Editing a nanobody against bacterial CIA30

Target, bacterial Complex I intermediate-associated protein 30 (CIA30): MMVVFDFADPTAATAWYAIGDQVMGGCSSGQLRPTNHGFAVFEGVVSLANHGGFASVRSAPLAQRLPPQAVFVIEVRGDGKTYRFVVRTDANFDGLAYQATFTPAPNTWQTCRFAATDFVPTFRGRPVPAPPLRTEATTTVGLMIAGKQAGPFALALRRLVVLTEA

Starting nanobody, numbered sequentially along the chain: EVQLVESGGGLVQPGGSLTLSCAASGFTFSSYIMAWYRQAPGKKRELVAGILVNGWALYMDSVKGRFTISRDNAKNSVYLQMNSLRAEDTAVYYCARVPPGGNLDPGYIKSWGQGTLVTVSS

This is the structural model for those sequences.
């Protein structure tokens, strides 16, 4: 088990930033807000105005290289909405994103697990042909809400770890 | 009382270089993400580059490889080194303090400087 981010340390969130649908004229808001309670909250308001409808947060490049065939494990408390765990393997701001969708139960801490085969390569919201995710090539991780889910959202994130599979 | 003063703009030929500087005061500089934005005539203000509290830099794809953002927390300053300039880089450049929560959207920026004009023309 390798700990990638642990939000028991509130400074962990300073290695993350938010970017949303304003790049296409939208009005959604989002942030990763650290708390003093051992977690951070991916939160905001999704607006469908101006053809918008997404919010996201992304990490700086990871400090350590991940093993091949890693399984991502996140500990979250959701609101019943559907989110995407996003992995990037390049340094491009607007590049290929490997996305895995999950719908955590509301108000309940749970773990969500993502193997490389759970990810769909996307570019600007559309599935594209691309090689399968090589987890050892991971540069950044992130969270996203989309799918026309207007209104307030909140996803608490306690930590992200990777498991090494044989 | 947040103050941001950009400087270093000017006229440059295509392929040339400029260094922009931003002097900041009125807040704890080292605790904030800082970013550069630009606005071309008739266009919306757009993100160019940002620098996180831990010093990691991010760039829009249109400038990556040509521009370098840096910060000097001792001097409360952020810099943008612009190389291999192109006509499409012509704009007024603004530095900004990104509010807590890390949202880089220009609509979330509460404090802007006056900007510095960069013109790339033969």
């Amino acid at each position: 088990m390798m700990v990638v981010f642990d939000f028991a340390d509130p400074t962990a969130a300073t290695a993350w930033y938010a970017i949303g649908d304003q790049v296409m004229g939208g009005c959604s808001s989002g942030q990763l807000r650290p708390t003093n309670h051992g977690f951070a909250v991916f939160e905001g308001v999704v607006s469908l105005a101006n053809h918008g409808g997404f919010a996201s947060v992304r990490s700086a490049p990871l400090a350590q290289r991940l093993p091949p065939q890693a399984v991502f494990v996140i500990e979250v408390r959701g609101d019943g909405k559907t989110y995407r765990f996003v992995v990037r393997t390049d340094a491009n701001f607007d590049g290929l994103a490997y996305q895995a969708t999950f719908t955590p139960a509301p108000n309940t801490w749970q773990t969500c697990r993502f193997a490389a085969t759970d990810f769909v390569p996307t570019f600007r919201g559309r599935p594209v042909p691309a090689p399968p995710l090589r987890t050892e090539a991971t540069t950044t991780v992130g969270l996203m809400i989309a799918g026309k889910q207007a209104g307030p959202f909140a996803l608490a994130l306690r930590r992200l770890v990777v498991l090494t599979e044989a | 009382e947040v103050q941001l003063v950009e400087s270093g703009g000017g006229l440059v030929q295509p392929g040339g270089s400029l260094t922009l500087s931003c002097a900041a005061s009125g807040f704890t500089f080292s605790s904030y993400i800082m970013a550069w934005y630009r606005q071309a005539p008739g266009k919306k203000r757009e993100l160019v580059a940002g620098i996180l509290v831990n010093g990691w830099a991010l760039y829009m794809d249109s400038v990556k490889g040509r521009f370098t953002i840096s910060r000097d927390n001792a001097k409360n300053s952020v810099y943008l080194q612009m190389n291999s300039l192109r006509a499409e880089d012509t704009a007024v450049y603004y530095c900004a303090r990104v509010p807590p929560g890390g949202n880089l959207d220009p609509g979330y920026i509460k404090s802007w400087g006056q900007g510095t004009l960069v013109t790339v023309s033969s």

All structures and outcomes here are computed predictions, and none has been tested by experiment.

Step 1. The binder edits V53Q and N103W give a large predicted loss. In the starting design, V53 in CDR2 rests against target T14, while N103 in CDR3 contacts target A18 and hydrogen bonds to the backbone of target G30. The variant cannot be placed reliably on the target. Tryptophan may be too bulky at 103, but the polar glutamine could also be responsible. The starting design remains the running best.

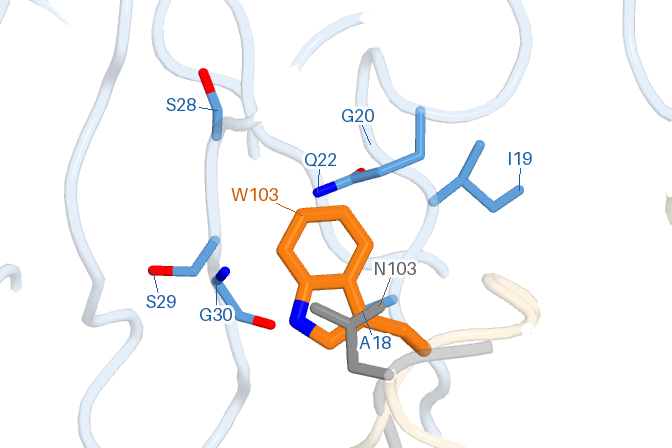
Binder edit N103W near target A18, Q22 and G30, with the old side chain gray, the new one orange and target residues blue. Each close-up shows one of several predicted models, with close polar atoms joined by dashes; the text goes by what most predictions agree on, which may be fewer bonds.

Step 2. W56V with L104I is predicted to be advantageous. In CDR2, the smaller V56 keeps the tryptophan's contacts with target A60 and P61 but lets go of target Y17. In CDR3, I104 retains the leucine's contact with target Y17, reaches target I19 and F93, and forms a main-chain hydrogen bond with target A18. Nearby, binder P100 meets target T14, and binder G101 and D105 bond to the backbone of target W16 and G20, respectively. Beta-branched isoleucine favors an extended chain and may help CDR3 lie along the target strand, though the two edits are not separated here. Both carry forward.

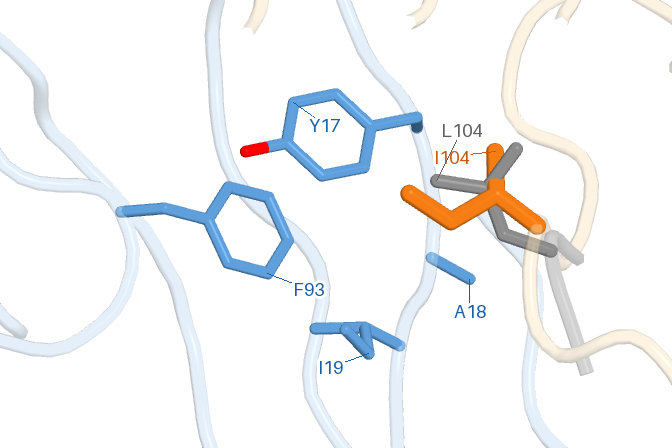
Binder edit L104I with target Y17, A18, I19 and F93.

Step 3. G102F and G107Y, both in CDR3, are predicted to be severely damaging. In the running best, these glycines hydrogen bond through their backbones, G102 to target A18 and G107 to target Q22. With aromatic rings in their place, no dependable binding mode emerges. One or both positions probably need glycine's small size or flexibility, and both glycines stay.

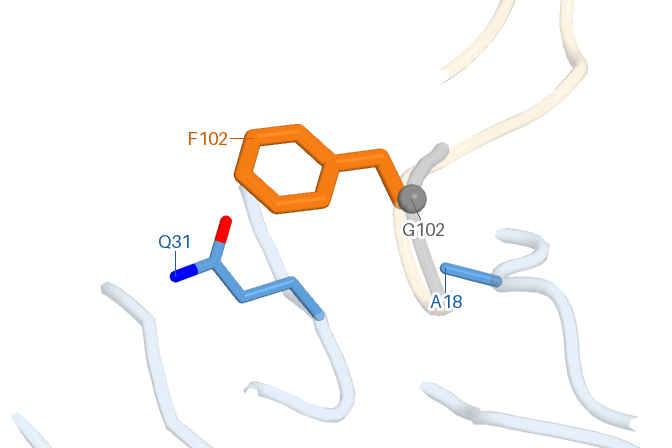
Binder edit G102F beside target A18 and Q31.

Step 4. V56Y and N103S bring a large predicted gain. Y56 lies against target A60 and P61, as the valine does, but offers a broad ring of the kind that often stacks well on proline. Where N103 presses on target A18, the shorter serine only grazes target A18 and G30. Binder Y108 also picks up a contact with target S28. This step alone cannot divide the credit, and both edits join the running best.

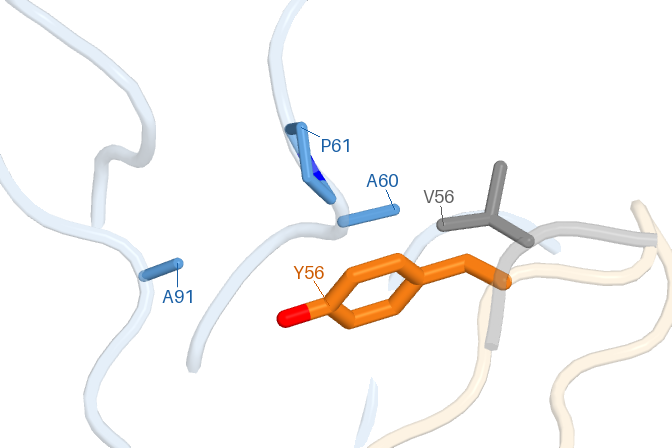
Binder edit V56Y with target A60, P61 and A91.

Step 5. G102E on its own produces a predicted loss. The main-chain hydrogen bond to target A18 survives, but neighboring binder G101 loses its bond to target A13, and binder Y108 no longer sits against target S28. A side chain at 102 seems to disturb the surrounding loop, which would also fit step 3. The edit is dropped.

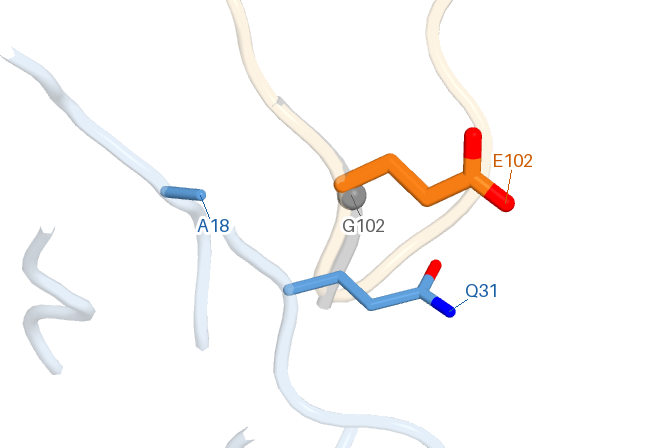
Binder edit G102E beside target A18 and Q31.

Step 6. Pairing G101Y with I104V is predicted to be damaging. G101 bonds to the backbone of target A13, W16 and L32, and the tyrosine trades that network for a contact with target P34. V104 keeps the isoleucine's contacts with target Y17, A18 and I19. Elsewhere, binder I33 gains target Y17 and binder Y56 and L58 gain target A91, while CDR2 gives up contacts with target T14, A15 and A60. The missing backbone bonds are a plausible cause, although the valine may contribute. Neither edit is kept.

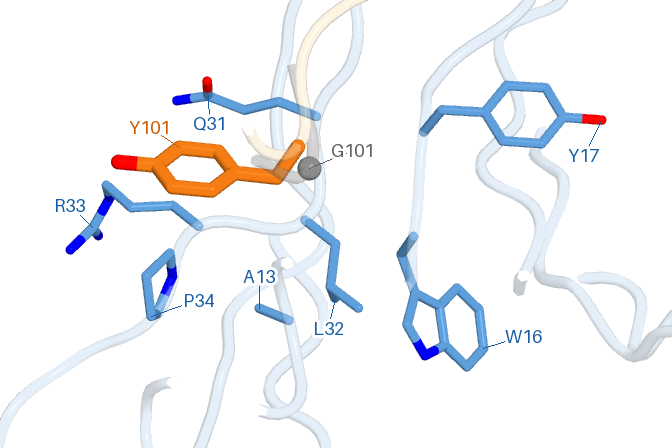
Binder edit G101Y among target A13, W16, L32 and P34.

Step 7. P106N leads to a predicted loss. Proline and asparagine alike only brush target Q22 from this CDR3 position, and binder Y108 even gains a hydrogen bond to the backbone of target S29. The contacts do not explain the result, though proline's rigid ring may help shape the loop. P106 stays.

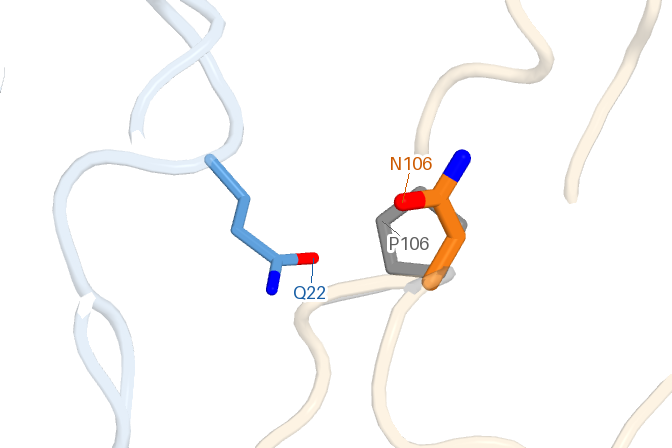
Binder edit P106N next to target Q22.

Step 8. Y108S yields a predicted gain. The CDR3 tyrosine covers target Q22, S28 and S29 and hydrogen bonds to the backbone of target C27 and S28, whereas serine scarcely reaches target Q22. Meanwhile, I33 in CDR1 comes into contact with target Y17. Removing the ring may let the nanobody settle more favorably, so a residue with many contacts is not necessarily a helpful one. S108 enters the running best.

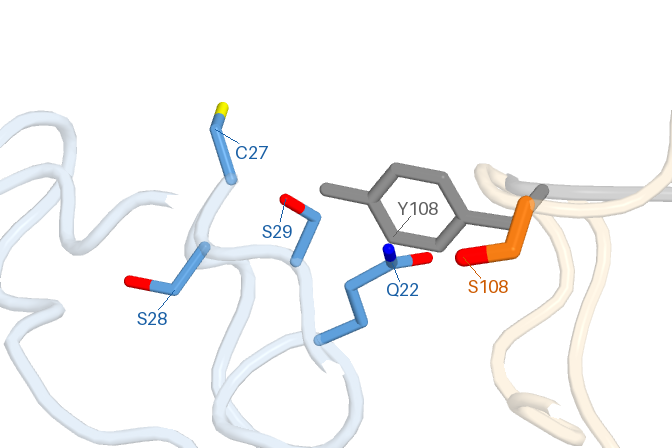
Binder edit Y108S with target Q22, C27, S28 and S29.

Step 9. For Y56E with L58F, the result is a large predicted loss. In the running best, Y56 covers target A60 and P61, and its CDR2 neighbor L58 touches target Y17 and F93. The variant's placement is too uncertain to assign contacts. A charge against a nonpolar patch could be costly, as could a larger ring crowding the target's aromatics. Both edits are discarded.

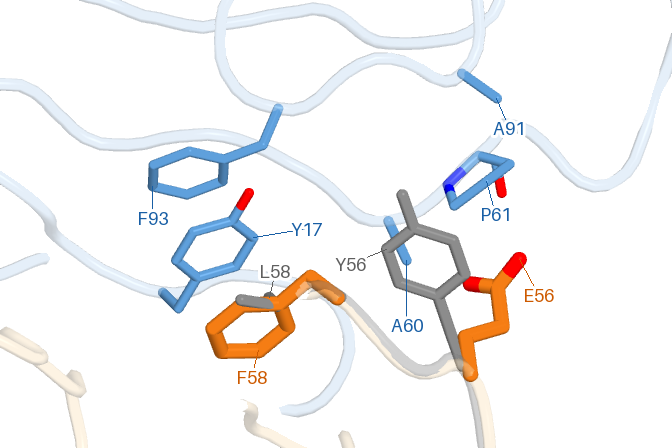
Binder edits Y56E and L58F, laid onto the earlier design's pose, with target Y17, A60, P61 and F93.

Step 10. P100Y and D105W together are predicted to be damaging. P100 sits against target A13 and T14, while Y100 merely skims target Q31. W105 keeps the aspartate's contacts with target I19, G20 and Q22 and adds target V23 and F93. Binder L47 also reaches target F93, and binder N54 meets target T14 and A15. However, binder G101 loses its backbone bonds to target A13, W16 and L32, which may outweigh the added packing. The running best is unchanged.

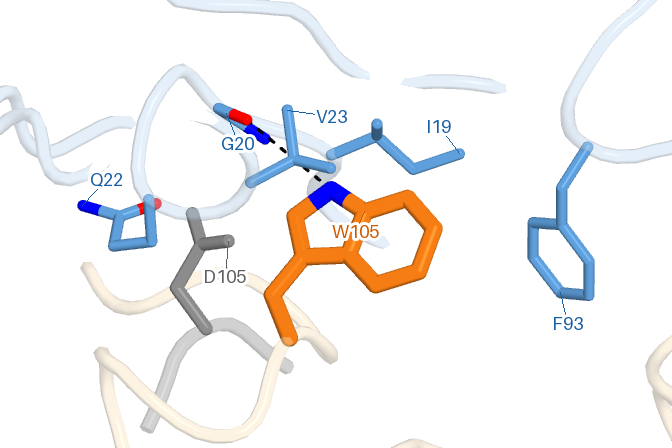
Binder edit D105W with target I19, G20, Q22, V23 and F93.

Step 11. P100V and D105L give a large predicted loss. V100 retains the proline's contacts with target A13 and T14 and adds target P34. L105 touches target Q22 and V23 but lacks the aspartate's contact with target I19 and its hydrogen bond to target G20. Binder G101 loses its bonds to target A13 and W16, and binder Y56 leaves target A60. As in step 10, disrupted backbone pairing is a likely factor that cannot be traced to either edit. Neither carries forward.

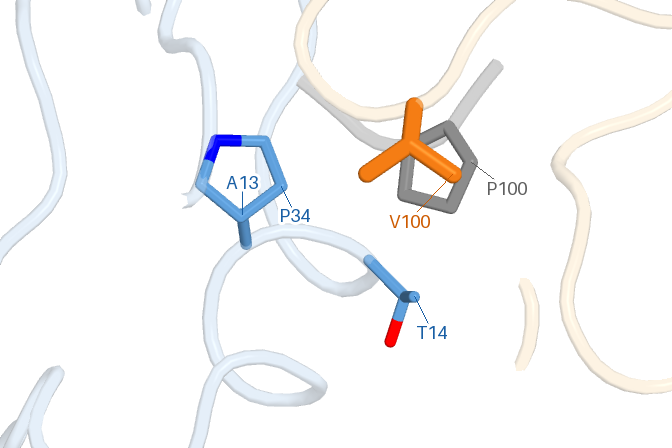
Binder edit P100V near target A13, T14 and P34.

Step 12. The single edit P106L is predicted to be strongly damaging. The proline hardly touches target Q22, whereas the leucine forms a backbone hydrogen bond to it, so the contacts again offer no explanation. With polar and nonpolar replacements both losing, proline's value probably lies in restraining CDR3. It is retained.

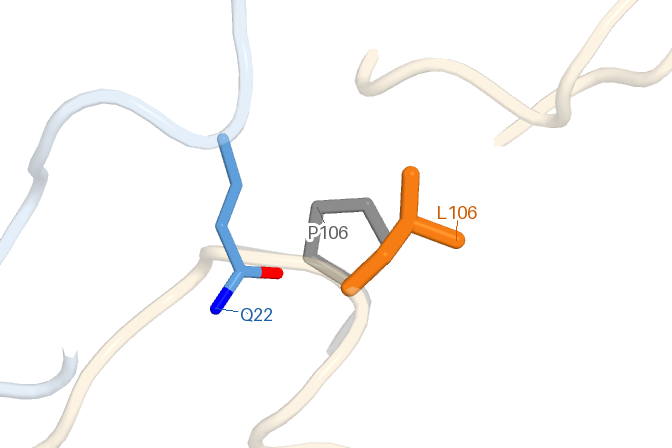
Binder edit P106L next to target Q22.

Step 13. Combining I33R and I104D causes a large predicted loss. Both isoleucines lean on target Y17, and I104 also contacts target I19 and pairs with the backbone of target A18. No reliable complex is predicted for the variant. Burying charged groups against this largely hydrophobic surface is probably unfavorable, though either edit could dominate. Both isoleucines stay.

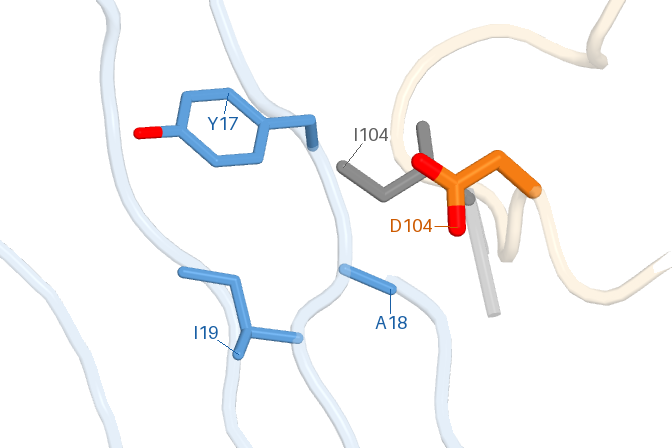
Binder edit I104D with target Y17, A18 and I19.

Step 14. L52H and V53L are predicted to be highly damaging. In CDR2, L52 nestles among target A15, Y17 and A60, and V53 touches target T14. The edited binder has no trustworthy placement. Histidine may be too polar for the leucine's niche, or position 53 may prefer compact valine, which would also fit step 1. The edits are set aside.

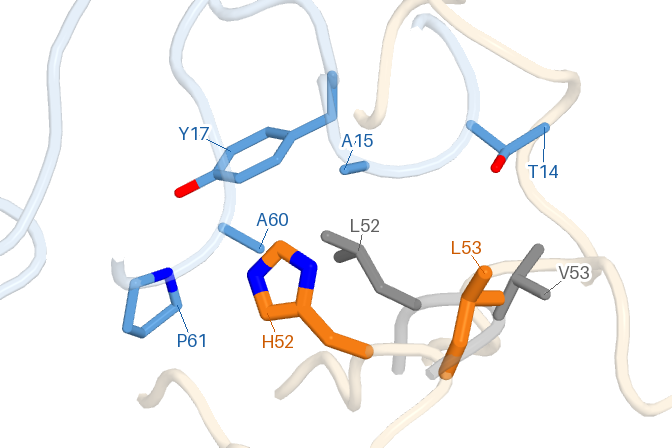
Binder edits L52H and V53L with target T14, A15, Y17 and A60.

Step 15. Y56V results in a large predicted loss. Valine still touches target A60 and P61, but binder I33 loses target Y17 and binder L58 loses target F93. New contacts to target F93, a hydrogen bond from binder D61 to its backbone and packing from binder I104, apparently do not compensate. This reversal isolates one edit of step 4 and shows that the tyrosine matters in the present design, perhaps by setting how the nanobody sits. Y56 stays.

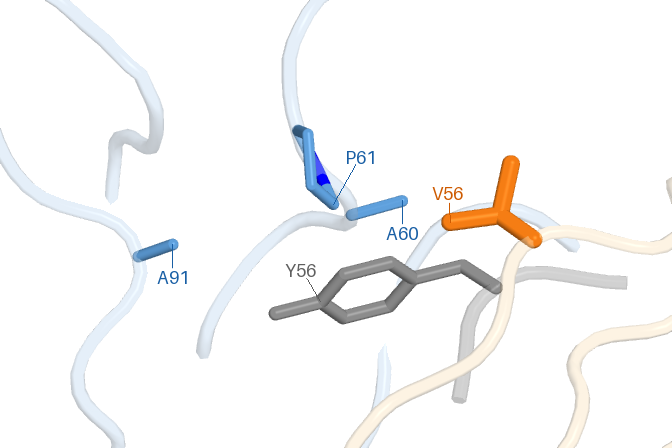
Binder edit Y56V with target A60, P61 and A91.

The overall best is the design from step 8. It carries W56Y, N103S, L104I and Y108S, shows a large predicted gain over the start, and has a confidently modelled interface.

Final sequence: EVQLVESGGGLVQPGGSLTLSCAASGFTFSSYIMAWYRQAPGKKRELVAGILVNGYALYMDSVKGRFTISRDNAKNSVYLQMNSLRAEDTAVYYCARVPPGGSIDPGSIKSWGQGTLVTVSS

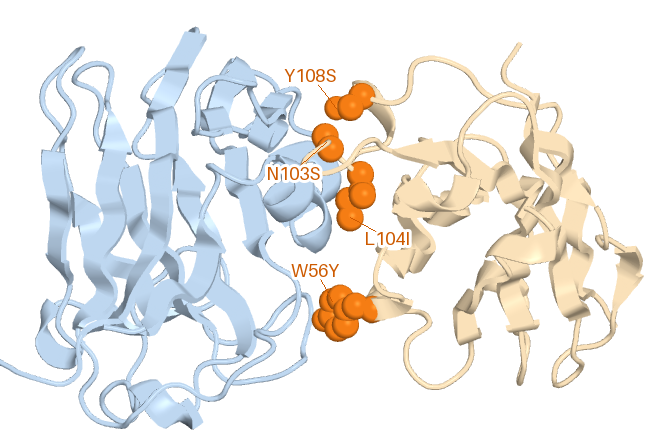
The whole final complex, with the target pale blue, the binder pale orange and side chains that differ from the start as orange spheres.

Against CIA30, the predictions favor a CDR3 that pairs with the target's backbone. Binder G101 bonds to target A13, W16 and L32, binder G102 and I104 to target A18, and binder D105 to target G20. The preferred loop has glycine at 101, 102 and 107, proline at 100 and 106, and small serines at 103 and 108. Single edits support G102, P106 and S108, while the other preferences rest on paired edits.

The predictions also favor hydrophobic cover for target Y17, I19 and F93, shared among binder I33, L52, L58, M60 and I104. Alongside these, binder V53 rests on target T14, and a tyrosine at binder position 56 lies over target A60 and P61. Changes to avoid include charges at binder positions 33, 56 and 104, bulky replacements for the CDR3 glycines, removal of binder P106, and extra packing that comes at the expense of the loop's backbone pairing.